# Fitting an antibody to a Salinicoccus GAF domain

An arginine on a helix of the target, a GAF domain-containing protein from Salinicoccus, lies where the heavy (VH) and light (VL) variable domains of a designed antibody meet. Its side chain offers both a positive charge and a long surface for packing. All structures and binding effects here are computed, and none has been tested by experiment.

Target sequence: MTRSDCVGMAEEIRTFDETLVKWTRMTGNMNNRYRRISVAPGKGVAGIVKKTGKPWIVEDVGKEIPLSEKHRYPIIINEKIVSFIAIPILKKGRPEGALIIGYRTPGRISKSLTMDYIEDIQPVCKCELGGVHL

Starting antibody: VH: QVQLVQSGAEVKKPGASVKVSCKASGYTFLVWAIHWVRQAPGQGLEWMGWIEPDDGETNYAQKVQGRVTMTADTSTSTAYMDLRSLRSDDTAVYYCARDAQLIAMAVWGQGTTVTVSS VL: DIVMTQTPLSLSVTPGQPASISCKSSQSTVRNGYESVLYWYLQKPGQPPQLLIYENSKRASGVPDRFSGSGSGTDFTLKISRVEAEDVGIYYCMQEGEYSATFGQGTKVEIK

Structure prediction before any mutation:
């Protein structure tokens, strides 16, 4: 029953001469600047989750992500996320995108309760989530 | 080369409508929002709104809300601004401008002069 | 609504001399959870505006290092260390909010 502060969906966008990863939808966002985030494949929260095919759970960004590396994750900085669950979105069984569930106050995520969070979001997400066992 | 090329000058009477086009090239049209900004003769810049080409989402300045419609045609990489019920104080140069990575209005079109006179 | 106030509105400068333009916001840009997101644009005579400064102090590609932006909160400054003839035009600050973008009224820079 604990609501996330924001939920985002990222996709690969293939152009004529490059492939980009963009956050294409968000709810609970602080402004529209998430639409101005574009990163190379395999980079950022979305790229890592798509590459590994597994959820990435961070209970405390301040403790788990070195300050020197935060620049690699513009969505975390832009949305002031302090904890998150990032999950691969599957198309035909393959990781083709990512979902982020973000919180802006500490103490909102426990890795032992991860399935509760996924169950809360899955009915509103018209997508297949990867790396989840129920 | 990123370019925004706008349609030509328009002369209109009060009460008419105008539709200005902005054709984008040199990048993937879906990726970045397009803003519309106008400038009356001898005046400053006035932001009118933006459109996201990927889903058609818009946000309009309150002053033009109800009279403006912004659209995007992804098949032609062209954004449009339609301003209705024109008044003499709508006489201005109308610019389109594209966002970039964390940057608002990084690239601008050449402008389209719209003159509203009886 | 956010109001952006530029001072001065007009500036006449001897070539090679510095210039300074102030931009004050009626509300702090930290409202959206970021350090102030302020932009500076130059509109040269007969041209569309062009980006000079983004994120308060970062120069856009190709902008000479004689241009510098500074400030935070509600008070921002654009400085030109040595004004050149090509710097003539109208300078605008712009602040982006959640619902809109707001330009200052402009500062015309001329050469004496």
């Amino acid at each position: 029953m604990t609501r996330s502060d924001c939920v985002g969906m990222a996709e690969e966008i293939r152009t004529f001469d490059e492939t980009l990863v963009k956050w294409t939808r968000m709810t609970g966002n602080m402004n529209n600047r998430y639409r101005r985030i574009s990163v190379a494949p395999g980079k950022g929260v979305a790229g890592i989750v798509k590459k590994t095919g597994k959820p990435w759970i961070v209970e405390d960004v301040g403790k788990e992500i070195p300050l020197s590396e935060k620049h690699r994750y513009p969505i975390i900085i832009n949305e002031k996320i302090v904890s998150f669950i990032a999950i691969p979105i599957l198309k035909k069984g393959r990781p083709e995108g990512a979902l982020i569930i973000g919180y802006r106050t500490p103490g909102r995520i426990s890795k032992s309760l991860t399935m509760d969070y996924i169950e809360d979001i899955q009915p509103v997400c018209k997508c297949e989530l990867g790396g989840v066992h129920l | 080369q990123v370019q925004l090329v706008q349609s030509g000058a328009e002369v209109k009477k009060p009460g008419a409508s105008v539709k200005v086009s902005c054709k984008a090239s040199g990048y993937t049209f879906l990726v970045w929002a397009i803003h519309w900004v106008r400038q009356a003769p001898g005046q400053g810049l006035e932001w009118m709104g933006w459109i996201e080409p990927d889903d058609g989402e818009t946000n309009y300045a309150q002053k033009v809300q109800g009279r403006v419609t912004m659209t995007a045609d992804t098949s032609t990489s062209t954004a449009y601004m339609d301003l209705r019920s024109l008044r003499s104080d709508d006489t201005a140069v109308y610019y389109c401008a594209r966002d970039a990575q964390l940057i608002a209005m990084a690239v601008w079109g050449q402008g389209t002069t719209v003159t509203v006179s009886s | 609504d956010i109001v952006m106030t530029q001072t001065p509105l007009s500036l006449s400068v001897t070539p090679g001399q510095p210039a300074s333009i102030s931009c004050k916001s009626s509300q702090s840009t930290v409202r959206n959870g970021y350090e102030s997101v302020l932009y500076w644009y130059l509109q040269k005579p007969g041209q569309p505006p062009q980006l000079l400064i983004y994120e308060n102090s970062k120069r856009a590609s190709g902008v000479p290092d004689r241009f510098s932006g500074s400030g935070s909160g509600t008070d921002f400054t654009l400085k030109i260390s040595r004004v050149e003839a090509e710097d003539v035009g109208i300078y605008y600050c712009m602040q982006e909010g959640e619902y809109s973008a707001t330009f200052g009224q402009g500062t015309k820079v001329e050469i004496k």

Numbering is sequential along each chain. Antibody residues are marked VH or VL, and unmarked residues belong to the target.

The arginine is R36. In the starting model it forms salt bridges with VH D99 and VL E96, rests against VH W32, and shares a backbone hydrogen bond with VH L102. Each step is compared with the current lead, the best design up to that point.

## The CDR3 loops

Step 1 introduces VH A100G/VL A101F, and predicted affinity improves greatly. Both positions, in CDR-H3 and CDR-L3 respectively, only graze R36 before and after, so direct contacts do not explain the gain. Glycine's flexibility or phenylalanine's bulk may help the loops settle, but their effects cannot be separated. This variant becomes the current lead.

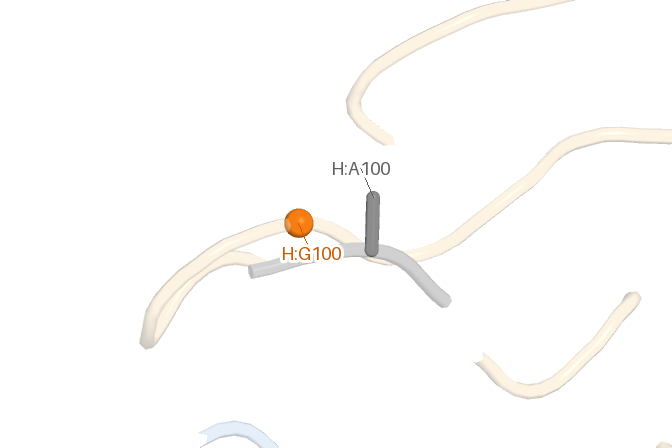
VH A100G, with no target residue near enough to draw; close-ups show old side chains in gray, new ones in orange and target residues in blue. In every panel, a dashed line is a polar contact in that particular model; some don't hold up in repeat predictions, and the text doesn't count them.

Introducing VL Y99T in step 2 leaves predicted affinity about the same. This CDR-L3 tyrosine only brushes N32, and threonine makes no lasting contact, so the ring appears to contribute little. The current lead stays.

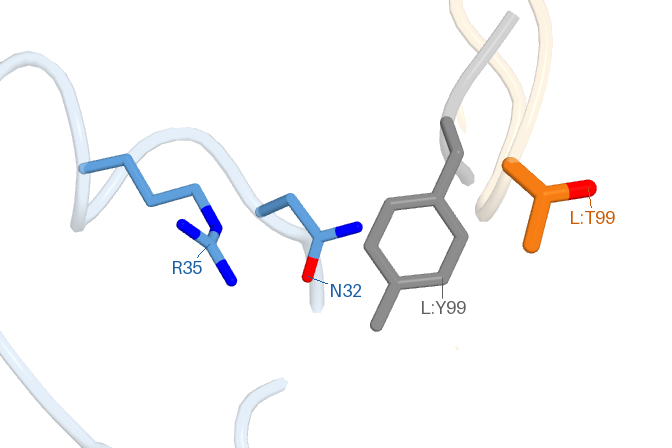
VL Y99T beside target N32 and R35.

## CDR-H1, CDR-L1 and their neighbors

Under VH V31Q/VH E57L/VL E55Q, step 3, modeled binding is far worse. In the current lead, VH V31 packs against L20 and hydrogen-bonds to K22 through its backbone, while VH E57 and VL E55 pair with R35 and R33. The variant cannot be placed reliably on the target. Removing acids that face an arginine-rich helix is a plausible cause, though no replacement is tested alone.

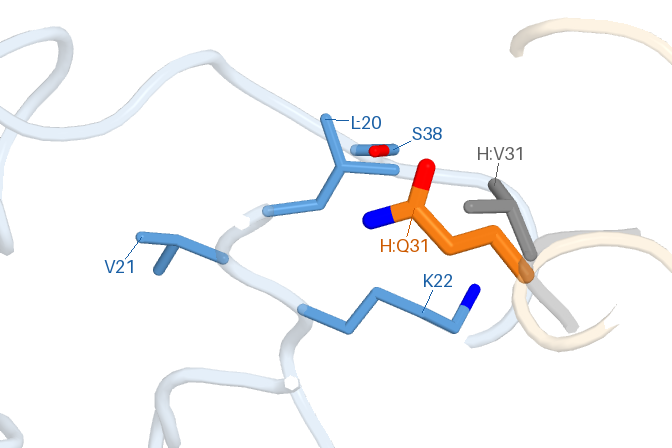
VH V31Q, laid onto the earlier design's pose, with target L20, V21, K22 and S38.

Given VL Y34I, the step 4 variant is expected to bind less well than the current lead. This CDR-L1 tyrosine lies along the target loop of M30, N31 and N32 and hydrogen-bonds to the N32 backbone. Isoleucine still meets M30 and N31 but, being shorter and without a hydroxyl, loses N32. That loss probably outweighs new packing between VH T28 and T15.

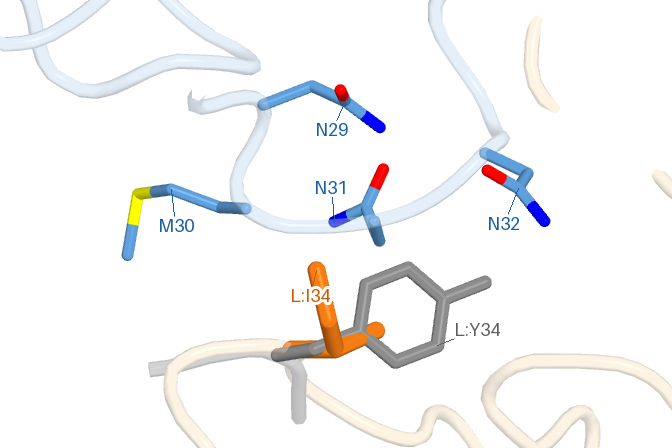
VL Y34I beside target M30, N31 and N32.

As for VH T28S/VH A104E/VL G33M in step 5, the antibody ends up with far weaker predicted binding. Beforehand, VH T28 hydrogen-bonds to E18 and leans on L20, while VH A104 and VL G33 just reach R36 and M30, respectively. No dependable binding orientation emerges afterward. Enlarging the two small residues may crowd the interface, although the lost threonine methyl could also matter.

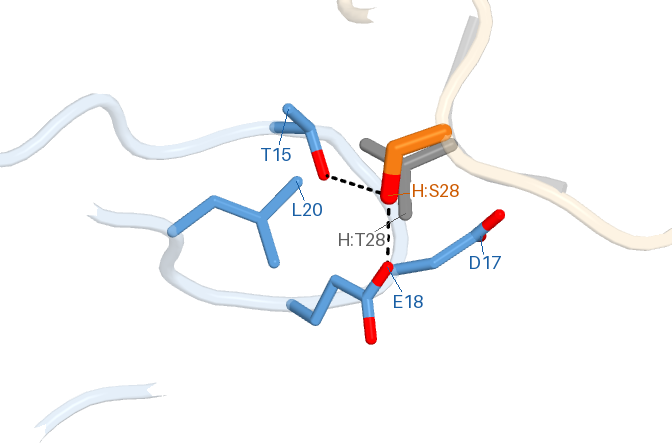
VH T28S among target T15, D17, E18 and L20.

Step 6 makes the replacements VH W32Y/VH L102D/VL E35A, and computed affinity drops sharply. In the current lead, VH W32 covers R36 and S38, VH L102 nestles against R33, I37 and N78, and VL E35 bonds backbone to backbone with M30. The new complex is too uncertain to read. A smaller ring, a charge beside nonpolar I37 and a lost CDR-L1 acid could each contribute.

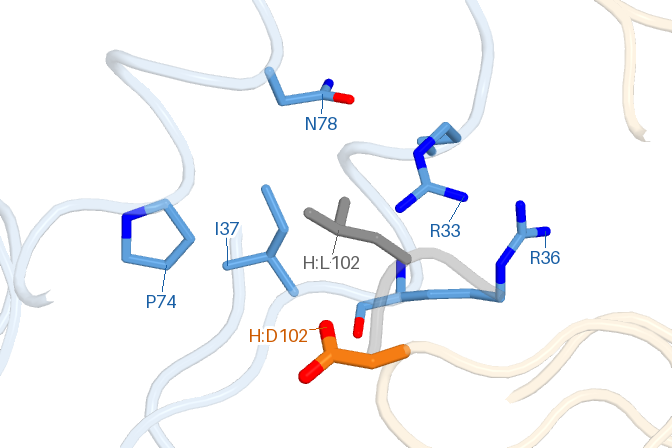
VH L102D with target R33, R36, I37, P74 and N78.

Introducing VL Y34R in step 7 lowers predicted affinity. The tyrosine's packing along M30 to N32 and its hydrogen bond disappear, and arginine finds no stable partner. Together with step 4, this suggests that neither hydrophobic bulk nor a long polar chain substitutes for a ring tipped with a hydroxyl.

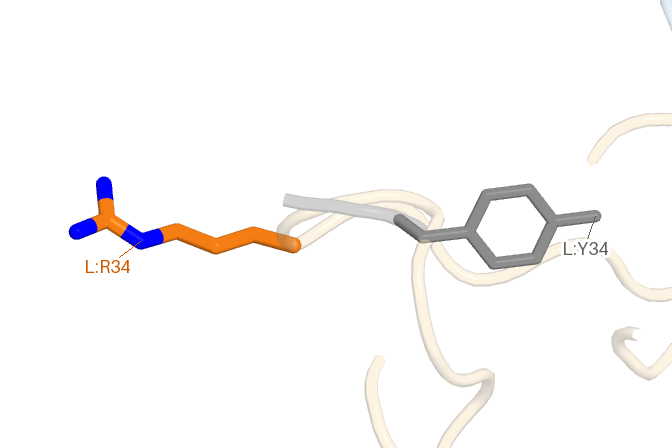
VL Y34R, with the old binder laid onto the new pose and no target residue near enough to draw.

Under VL V37A, step 8, modeled binding is better. Valine and alanine alike make only marginal contact with R33, but nearby VL Y34 gains a further hydrogen bond to N32. The smaller side chain may therefore act indirectly, letting CDR-L1 sit more favorably against the target loop. The replacement joins those of step 1 in the current lead.

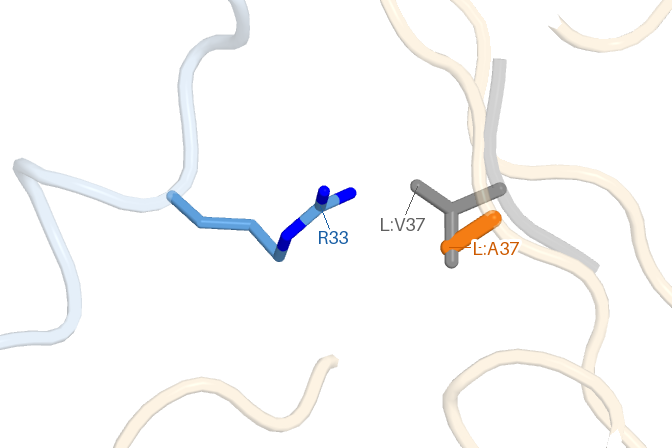
VL V37A beside target R33.

## The target's strands and the M30 loop

Given VH D54Y/Q101E/L102G, the step 9 variant is expected to fall far short of the current lead. VH D54 scarcely reaches I13 and K22, whereas the two CDR-H3 residues are closely engaged. Both pack against I37, VH Q101 hydrogen-bonds to the S38 backbone, and VH L102 pairs with the R36 backbone. The variant yields no trustworthy pose. As in step 6, loss of the leucine is a reasonable but unproven suspect.

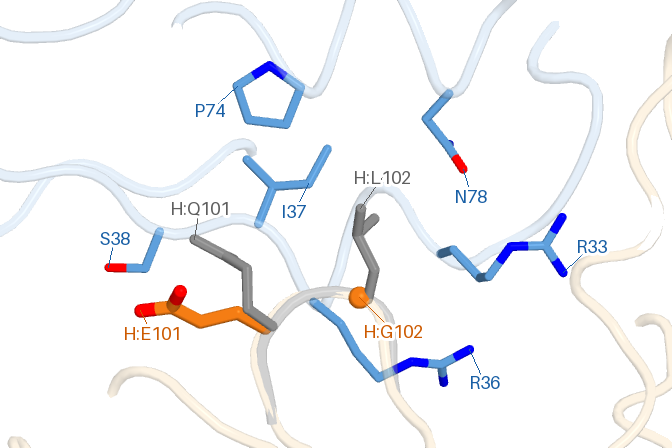
VH Q101E/L102G, laid onto the earlier design's pose, with target R33, R36, I37, S38 and N78.

As for VH D54Y/VL G33D/VL E35D in step 10, the antibody is predicted to bind better. Where aspartate had little reach, VH Y54 spreads from CDR-H2 across the strand residues E11, I13 and T24 and hydrogen-bonds to E11. VL D33, like the glycine before it, only skims M30.

VL D35 keeps the M30 backbone bond and R33 salt bridge, gives up a bridge to K80, and adds packing with M30 and a backbone hydrogen bond to R33. Elsewhere, VH T28 and VH V31 lose their packing with L20, as does VH Q101 with I37. The tyrosine's broad contact is an attractive explanation, but it is not isolated. All three replacements enter the current lead.

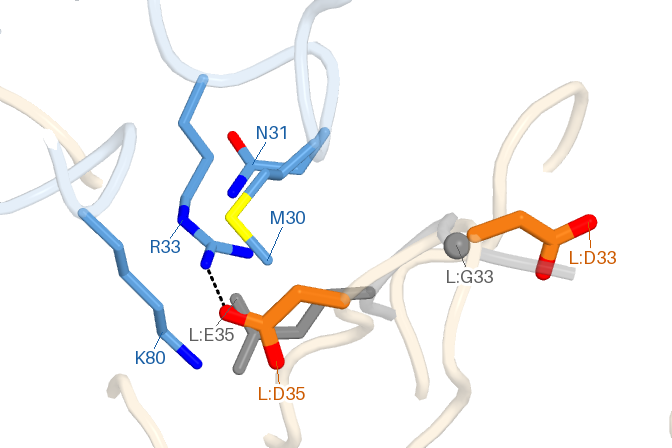
VL G33D/E35D with target M30, N31, R33 and K80.

Step 11 brings VH T28N/Q101V, and predicted affinity worsens. VH N28 preserves the hydrogen bond to E18 and adds packing with E18 and L20, while VH L30 gains contact with T15 and VH L102 with R33. Valine, however, cannot make glutamine's hydrogen bond to the S38 backbone and merely grazes R36. That bond may be worth more than the added packing.

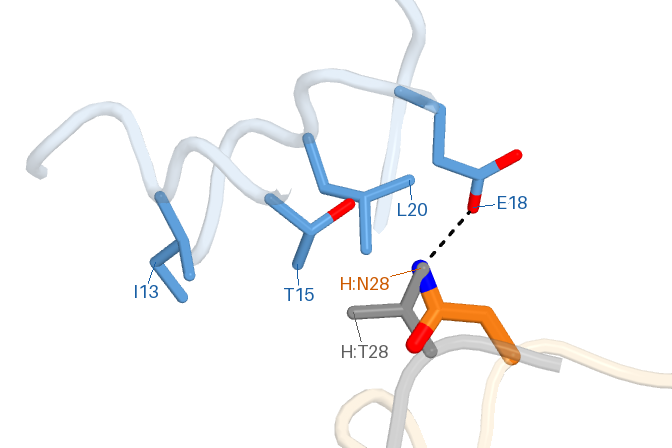
VH T28N among target I13, T15, E18 and L20.

## Around R33 and R36

Introducing VL D35E in step 12 leaves computed affinity essentially unchanged. The longer acid keeps the M30 contacts and R33 salt bridge, reaches K80 again and drops the backbone bond to R33. VH T28 also regains L20, and VH L102 regains R33. Either acid appears to serve, which points to VH D54Y, VL G33D or both as the source of the step 10 gain. The current lead keeps aspartate.

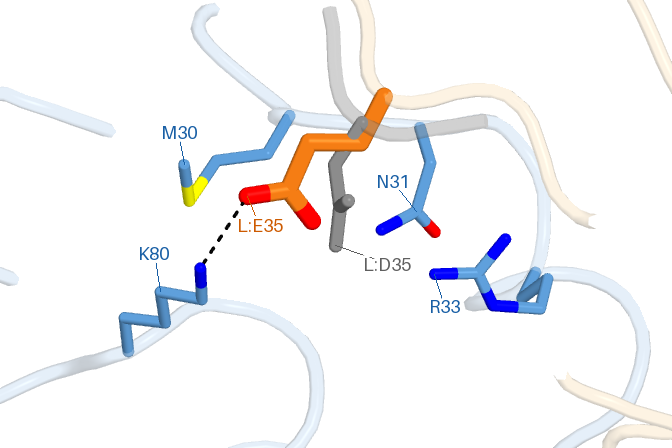
VL D35E with target M30, N31, R33 and K80.

Under VL E96A, step 13, modeled binding is far worse. Alanine removes the CDR-L3 salt bridge to R36 and makes no steady contact of its own. The bridges from VH D99 to R36 and from VH E52 to K22 vanish too, and new VH packing on L20 and R35 does not compensate. Since a single replacement causes all this, the glutamate probably helps position both domains on the target.

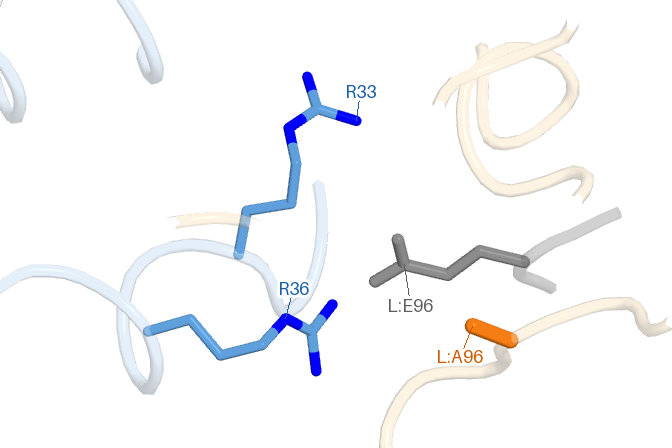
VL E96A beside target R33 and R36.

Given VH A104D/VL Y34S, the step 14 variant is expected to bind far less well than the current lead. VH D104 turns a glancing contact with R36 into packing and a salt bridge, and VL D35 reaches K80. However, VL E96 loses R36 and VH E52 loses K22, while serine abandons the tyrosine's hold on N31 and N32. The new acid may displace an existing partner of R36, though its effect cannot be separated from loss of the ring.

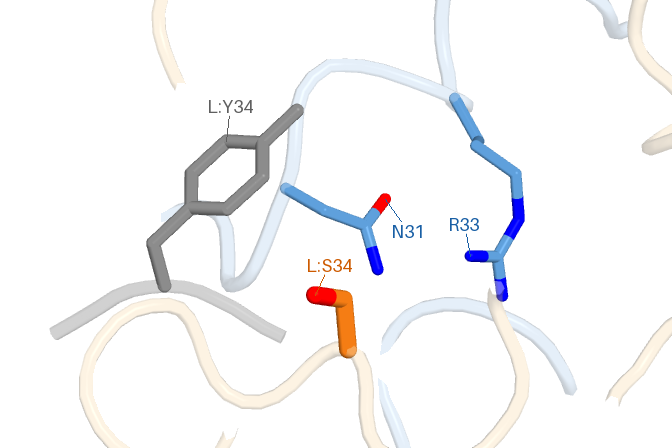
VL Y34S, with the old binder laid onto the new pose, near target N31 and R33.

As for VL D35E/A37S in step 15, the antibody is predicted to bind about as well as before. VL E35 keeps the M30 backbone bond but trades its R33 interactions and M30 packing for a salt bridge to K80, and VH T28 regains L20. Serine, like alanine, hardly meets R33, suggesting that either small residue fits. Neither replacement is carried forward.

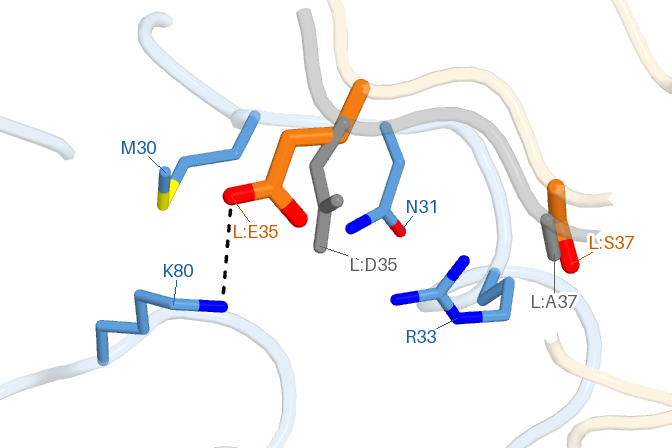
VL D35E/A37S with target M30, N31, R33 and K80.

## The whole interface

The best design overall comes from step 10. It carries VH D54Y/A100G and VL G33D/E35D/V37A/A101F, and is predicted to bind far better than the starting antibody.

Final sequence: VH: QVQLVQSGAEVKKPGASVKVSCKASGYTFLVWAIHWVRQAPGQGLEWMGWIEPYDGETNYAQKVQGRVTMTADTSTSTAYMDLRSLRSDDTAVYYCARDGQLIAMAVWGQGTTVTVSS VL: DIVMTQTPLSLSVTPGQPASISCKSSQSTVRNDYDSALYWYLQKPGQPPQLLIYENSKRASGVPDRFSGSGSGTDFTLKISRVEAEDVGIYYCMQEGEYSFTFGQGTKVEIK

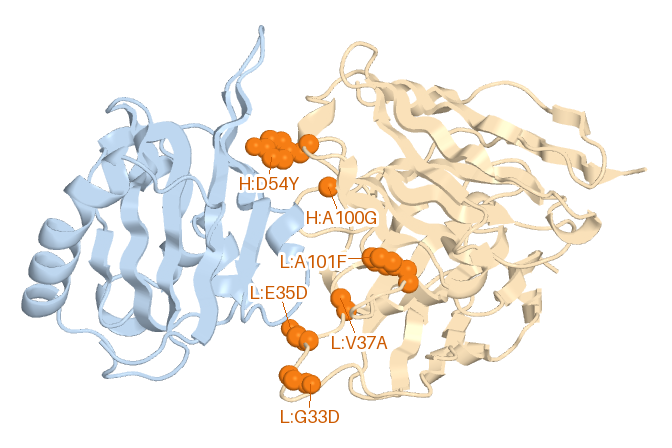
The final complex, with the target in pale blue, the binder in pale orange and side chains that differ from the start as orange spheres.

The predictions favor a binder organized around R36, with acids at VL E96 and VH D99 and the broad ring of VH W32 alongside. Among these, VL E96 has the clearest individual support. Further acids meet the surrounding basic residues: VH E52 at K22, VH E57 at R35, and either aspartate or glutamate at VL position 35 for R33.

Beyond charge, the models favor VH Q101 for its bond to the S38 backbone, VH L102 against I37, and tyrosines at VL position 34 for the N31 and N32 loop and probably at VH position 54 for the strands. They also prefer a small residue at VL position 37, and VH G100 together with VL F101.

They disfavor removing the VL E96 charge or replacing VL Y34. On the less direct evidence of combined replacements, they also caution against stripping the CDR-H3 glutamine or leucine, neutralizing the acids that face the helix, or adding an acid at VH position 104, where a new salt bridge may come at the expense of an existing one.